Engineer: The target is a stage 0 sporulation protein A homolog from Bacillota: MVVAPQMQCAWVEEYLRDQPGIEFVGCETAPHKAVEAAADVAPDVILLDVDFPDHNGSAVLAELKRKWPRKPAVIVLSERGEDEAVYEANHLGADYYLVKPVQDEVLIRRIRQMAALADGASLCSAIVEDCVRKKAVEYFERIGMPAHLKGYRYLIEALVFVVMDHSLANQVTKQLYPRVAKHFQTTPIRVERAIRNAIEITWERGNIAQVNQLFSYVDENRGKPTNSAFIAGMADIISLDLRR

The starting design is a 64-residue minibinder: SELRRRIREELEEEFPEFVDDEDPNFLRFVVFNFMQAVKVFGGDDYTPEQLREFLESLRRILGR

In silico complex, binder last:
């Protein structure tokens, strides 16, 4: 969907008509109607031109993002290229900012990129989560956790949740396991059991030197941590690694 | 800010593939999102390795 002056809308519609994977679904030339128009059309991406002579484009952006914080993605078009304008728009929740004049190929590329983001994820969140998954895989390889175990995949997503919200490490039964279970379309009990099994196998058959290097603590008669202790400890290690 | 300037300079020098002459705002977009990621992990500075890992993830997510 496009929110722009009439001439800009006509140009964008003509250009997008023949682009594979992109459907032009409408244009709104009255910026105060942008939220209503977006509700009617339910677009994946909004192109918001903020250079309306008689209207505050930043207010439209803020209103769109207050109502729909995650999807549709909002790409701002503006003649203002100074850092302050761009960072203000980003702070208001713009998913991307294009400085006019915009080359046609750049516009298409950014539309496709912003539309491809996972529903409900900001780009920053998506990148951070990807980094957490990579680090978790690296550490699981070092300690010898077998990748074919269901608990392996469940632990990766559990660590993503805990790194993004550390309070979940103290709420594994009430909060963490249900969220992981929802992600994998299974039950919290199955998540708990699979994680426990993956940890047990790792302590039994894994790389003892690496396990001891990462988890330098002594438990009098158990040797392996609880699910919660493993998750919290690994999340702390990953968080420190990503800070460094 | 100083952190923003340092990140921008390192990107321009060490990762010129993220400088897009046809889209002058792409570098600012990268810098903004990396600064947010640094904040998420409770840091007030970064390392070159952190930036490299971030850029690998960015390219995978956007470059598909």

Where do they meet?

Analyst: The binder's second and third helices, and the loop before the second, lie across a mostly helical surface. It runs from the target's Asp83 and Tyr87, past Tyr96 and Arg110, along the helix carrying Leu123, Ile127 and Val128, to the C-terminus. Every structure and binding outcome here comes from prediction, and none from measurement.

Engineer: Take the mutation Phe41Asp. In helix 2, Phe41 rests against the target's Val128, Leu242 and Arg243, and its backbone hydrogen-bonds to Arg243.

Analyst: Predicted binding is about the same, so the starting design remains the parent, the best so far. Asp41 keeps contact only with Arg243, which suggests the phenylalanine contributes little.

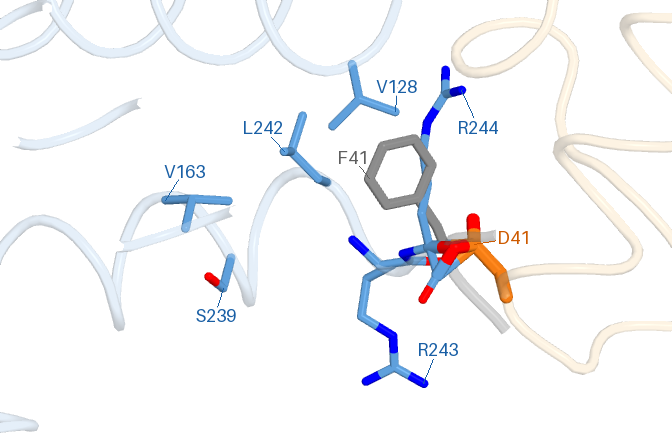
Phe41Asp near Val128, Leu242 and Arg243, with the old side chain gray, the new one orange and target residues blue. These views use one predicted model apiece and draw its polar contacts as dashes; the text counts only contacts that most of the models share.

Engineer: What about Asp23Ile? This loop aspartate hydrogen-bonds to the target's Tyr96, touches Val106 and forms a salt bridge with Arg110.

Analyst: That is expected to be a weaker binder, and it cannot be placed reliably on the target. Isoleucine can make neither the hydrogen bond nor the salt bridge, which probably anchor the loop.

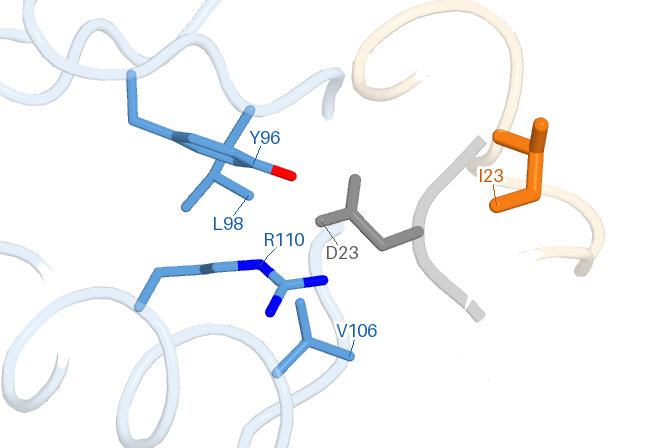
Asp23Ile laid onto the parent's pose, beside Tyr96, Val106 and Arg110.

Engineer: And Phe29Leu/Asn33His, in helix 2? Both original residues touch the target's Leu123, and Phe29 also meets Tyr96.

Analyst: The pair is computed to be unfavorable, again with an uncertain binding position. Fit around Leu123 may suffer, but this step cannot separate the two mutations.

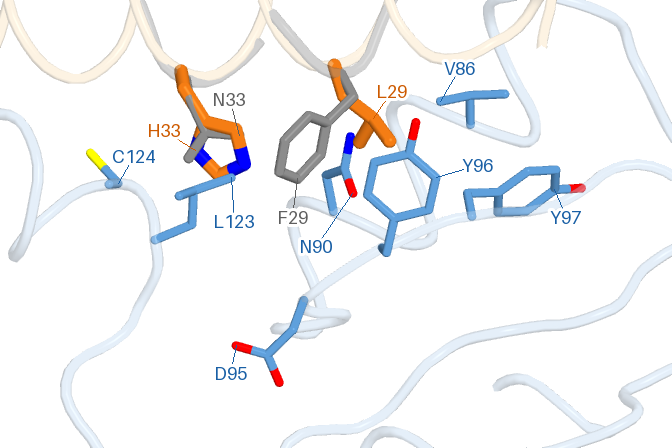
Phe29Leu/Asn33His with Tyr96, Leu123 and Cys124.

Engineer: How does Phe32Trp/Phe41Trp fare? Phe32, also in helix 2, lies against the target's Tyr87 and Asn90, and Phe41 against Val128, Leu242 and Arg243.

Analyst: It brings a predicted gain and becomes the parent. Trp32 keeps the same partners, while Trp41 only grazes Val128, Cys131, Leu242 and Arg243. The binder's Arg28 now reaches Tyr87, and its Glu22 pairs with Arg109. Broader rings may cover the surface better, though neither mutation can be credited alone.

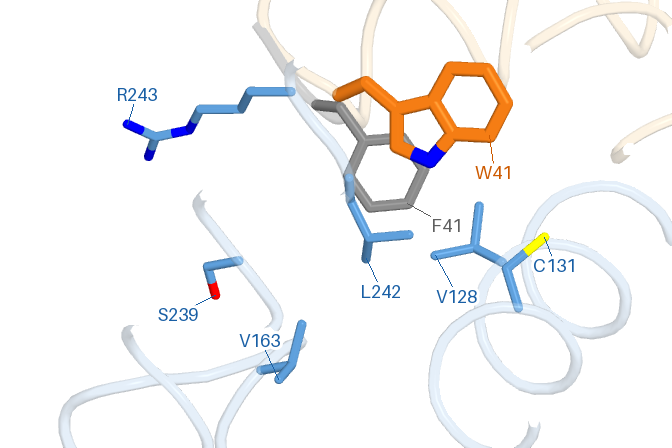
Phe41Trp among Val128, Cys131, Leu242 and Arg243.

Engineer: Next is Arg28Leu. From helix 2, Arg28 forms a salt bridge with the target's Asp83, hydrogen-bonds to the Gly81 backbone and touches Val86 and Tyr87.

Analyst: The result is a predicted loss. Leu28 retains only Val86. The binder's Arg4 picks up Asp83, but that apparently cannot replace the polar bonds of Arg28.

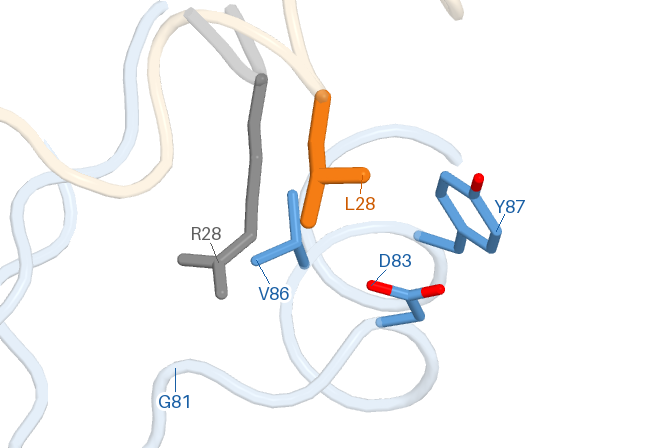
Arg28Leu beside Gly81, Asp83, Val86 and Tyr87.

Engineer: Does Asp20Glu matter? Asp20, in the loop, makes salt bridges with the target's Arg109 and Arg110.

Analyst: Computed binding hardly moves, and the parent stays. Glu20 keeps both bridges, so the site seems to accept either length of acid.

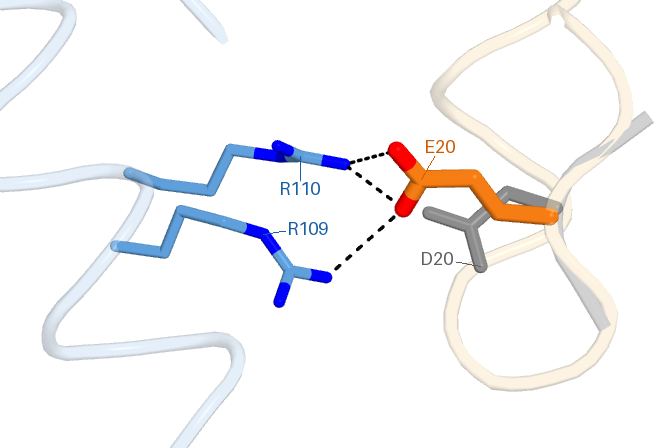
Asp20Glu facing Arg109 and Arg110.

Engineer: Nearby, Glu22 pairs with the target's Arg109. What happens with Glu22Lys?

Analyst: No real change is predicted. Lys22 touches Gln103 and pairs with Glu105 instead. With both charges available on the target, this loop position appears flexible in its choice of partner.

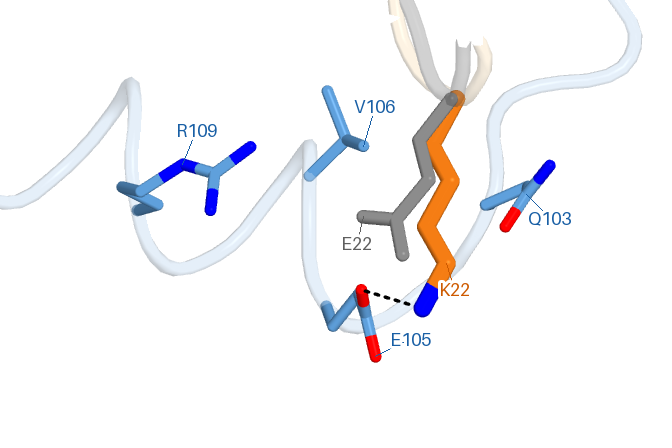
Glu22Lys near Gln103, Glu105 and Arg109.

Engineer: Consider Asp20Trp/Ile61Phe. Asp20 bridges to the two target arginines, and Ile61, in helix 3, sits against Ala126 and Ile127.

Analyst: This variant is expected to bind more weakly. Trp20 finds no consistent partner, while Phe61 spreads over Leu123, Ala126, Ile127 and Asp130. The binder's Phe26 loses Tyr96, and Asn33 loses Leu123. Removing the acid could be the cost, but so could crowding by the new phenylalanine.

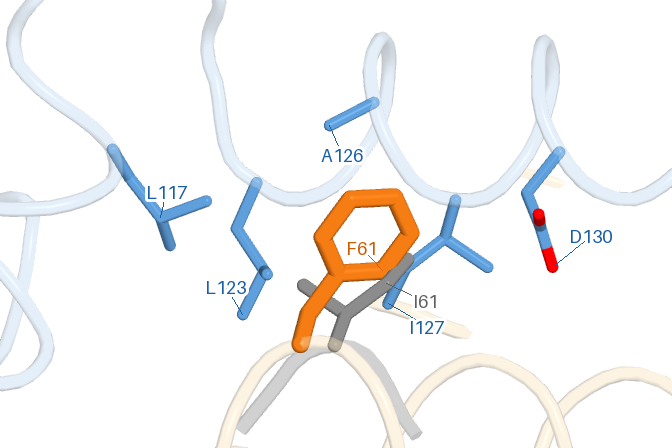
Ile61Phe beside Leu123, Ala126, Ile127 and Asp130.

Engineer: And Glu22Met, at the glutamate that pairs with the target's Arg109?

Analyst: It is computed to be roughly neutral. Met22 simply touches Gln103. Since negative, positive and uncharged residues fare alike, that salt bridge looks dispensable.

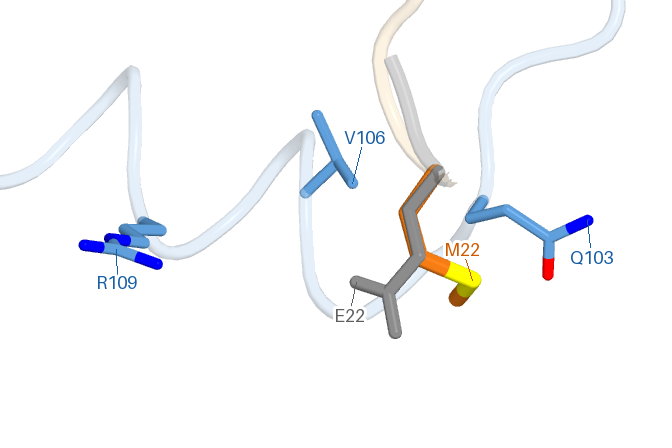
Glu22Met with Gln103, Val106 and Arg109.

Engineer: What of Leu62Tyr? At the end of helix 3, Leu62 touches the target's Gln113 and hydrogen-bonds to it through the backbone.

Analyst: A loss is predicted. Tyr62 contacts Gln113 and Leu123 but lacks the hydrogen bond. Perhaps the larger ring shifts the helix end out of position.

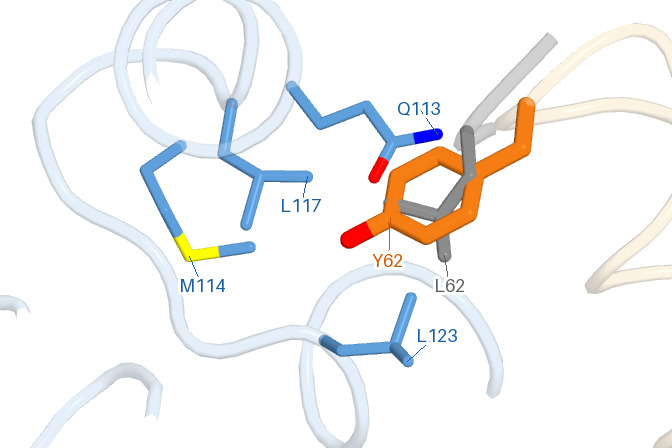
Leu62Tyr near Gln113 and Leu123.

Engineer: Now Phe29Leu alone, where the ring lies against the target's Tyr96 and Leu123?

Analyst: By itself it is also computed to be unfavorable. Leu29 keeps both partners, but the binder's Arg28 loses Tyr87 and Ser57 loses Ile127. A smaller, nonaromatic side chain probably fills the space less well. That may account for part of the earlier result with Asn33His.

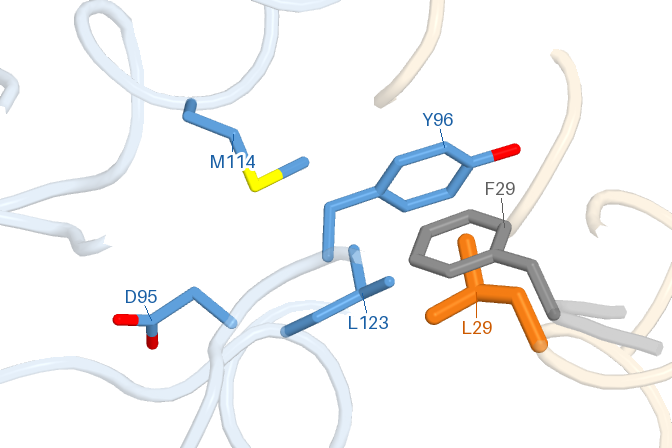
Phe29Leu with Tyr96, Met114 and Leu123.

Engineer: How about Glu56Ser/Ile61Val in helix 3? Glu56 only brushes the target's Lys134, and Ile61 meets Ala126 and Ile127.

Analyst: The prediction is essentially level with the parent. Ser56 stays marginal, and Val61 touches Leu123, Ala126 and Ile127. A slightly smaller branched residue seems sufficient for that nonpolar patch.

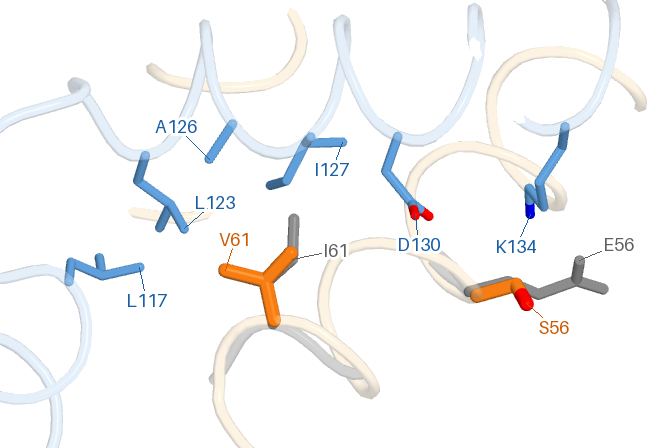
Glu56Ser/Ile61Val near Leu123, Ala126, Ile127 and Lys134.

Engineer: In the same helix, take Gln50Ala/Arg60Tyr. Gln50 skims the target's Leu242, Arg243 and Arg244. Arg60 pairs with Asp130 but sits near the like-charged Lys134.

Analyst: Neither a gain nor a loss is predicted. Ala50 remains peripheral, and Tyr60 makes no lasting contact. Giving up the salt bridge may be offset by relieving the repulsion.

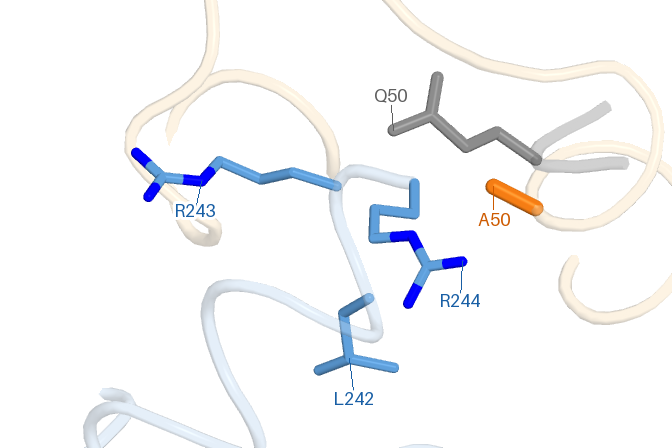
Gln50Ala beside Leu242, Arg243 and Arg244.

Engineer: What does Arg28Ile do? The arginine engages the target's Gly81, Asp83, Val86 and Tyr87.

Analyst: It is expected to give a weaker binder. Ile28 touches Asp83 and Val86 without any polar bond, and the binder's Phe29 and Asn33 lose Leu123. Together with the leucine result, this suggests that nonpolar contact cannot stand in for arginine's charge and hydrogen bonding.

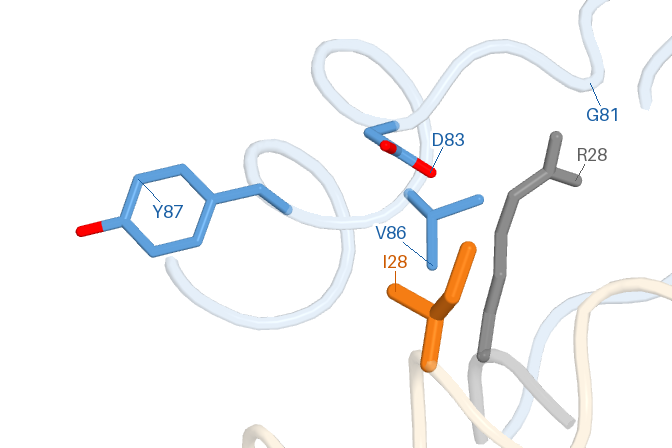
Arg28Ile with Gly81, Asp83, Val86 and Tyr87.

Engineer: And Gln50Arg, where the glutamine lightly touches the target's C-terminal residues?

Analyst: Expected binding stays much as it is. Arg50 hydrogen-bonds to the backbone of Asp241 and Leu242, yet the parent is retained. Bonds at a chain end may be worth little, which also fits the tolerance for alanine.

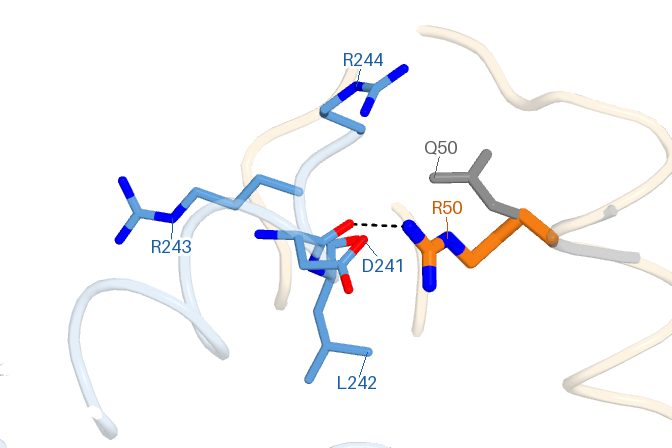
Gln50Arg near Asp241, Leu242, Arg243 and Arg244.

Engineer: What about Ala37Tyr? This helix 2 alanine only just reaches the target's Cys124 and Val128.

Analyst: The variant is expected to be a much stronger binder, and it becomes the parent. Tyr37 lies against Ile127, Val128 and Cys131, and the binder's Trp41 now settles against Val128, Val163 and Arg243. The ring likely fills a hydrophobic gap that alanine leaves open, while supporting the neighboring tryptophan.

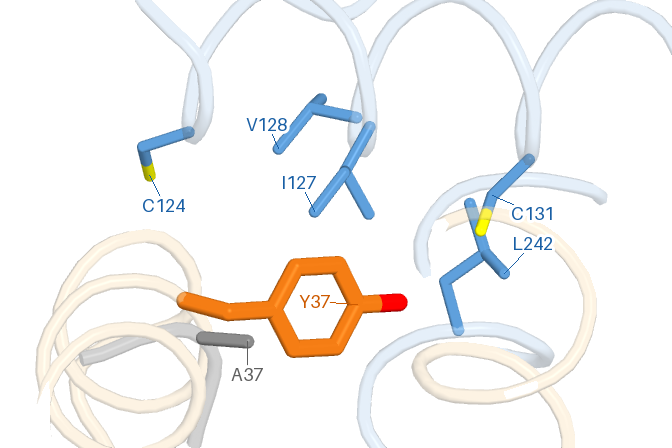
Ala37Tyr among Cys124, Ile127, Val128 and Cys131.

Engineer: And Val40Trp, one helical turn along, where the valine touches the target's Val128?

Analyst: That is computed to be favorable and is carried forward. Trp40 keeps Val128 and extends to Cys124, Val163 and Met164, while Trp41 adds Ser239. The indole probably buries nonpolar surface beyond valine's reach.

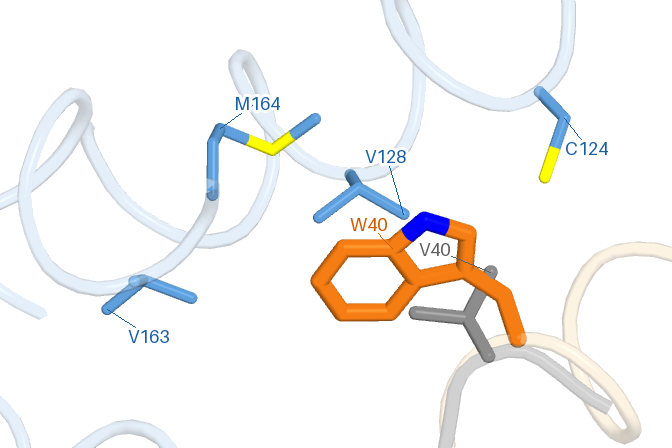
Val40Trp with Cys124, Val128, Val163 and Met164.

Engineer: Which design is best overall?

Analyst: The one carrying Phe32Trp/Ala37Tyr/Val40Trp/Phe41Trp: SELRRRIREELEEEFPEFVDDEDPNFLRFVVWNFMQYVKWWGGDDYTPEQLREFLESLRRILGR

It is expected to be a far stronger binder than the starting design, and its interface is predicted with confidence.

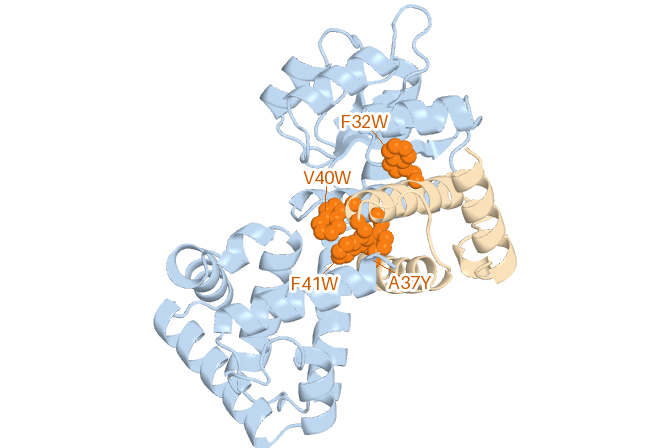
The final complex, with the target pale blue, the binder pale orange and the side chains that differ from the start as orange spheres.

Engineer: So what does this target want from a binder?

Analyst: The predictions favor large aromatic side chains along binder helix 2. Tyrosine at 37 gives the largest predicted gain, covering the target's Ile127, Val128 and Cys131, and tryptophan at 40 extends that cover to Val163 and Met164. Tryptophans at 32 and 41 are favored as a pair. Phenylalanine is preferred to leucine at 29, against Tyr96 and Leu123.

They also favor keeping specific polar anchors: binder Asp23 for the target's Tyr96 and Arg110, and Arg28 for Asp83 and Gly81. Either acid suits position 20, facing Arg109 and Arg110. Positions 22 and 50 are tolerant, as 56 and 60 seem to be in paired mutations, and new polar contacts at 22 and 50 bring no predicted benefit.

The things to avoid are nonpolar replacements at 23 and 28, and extra bulk at the end of helix 3. There, leucine is favored over tyrosine at 62 and, less certainly, a small branched residue over phenylalanine at 61.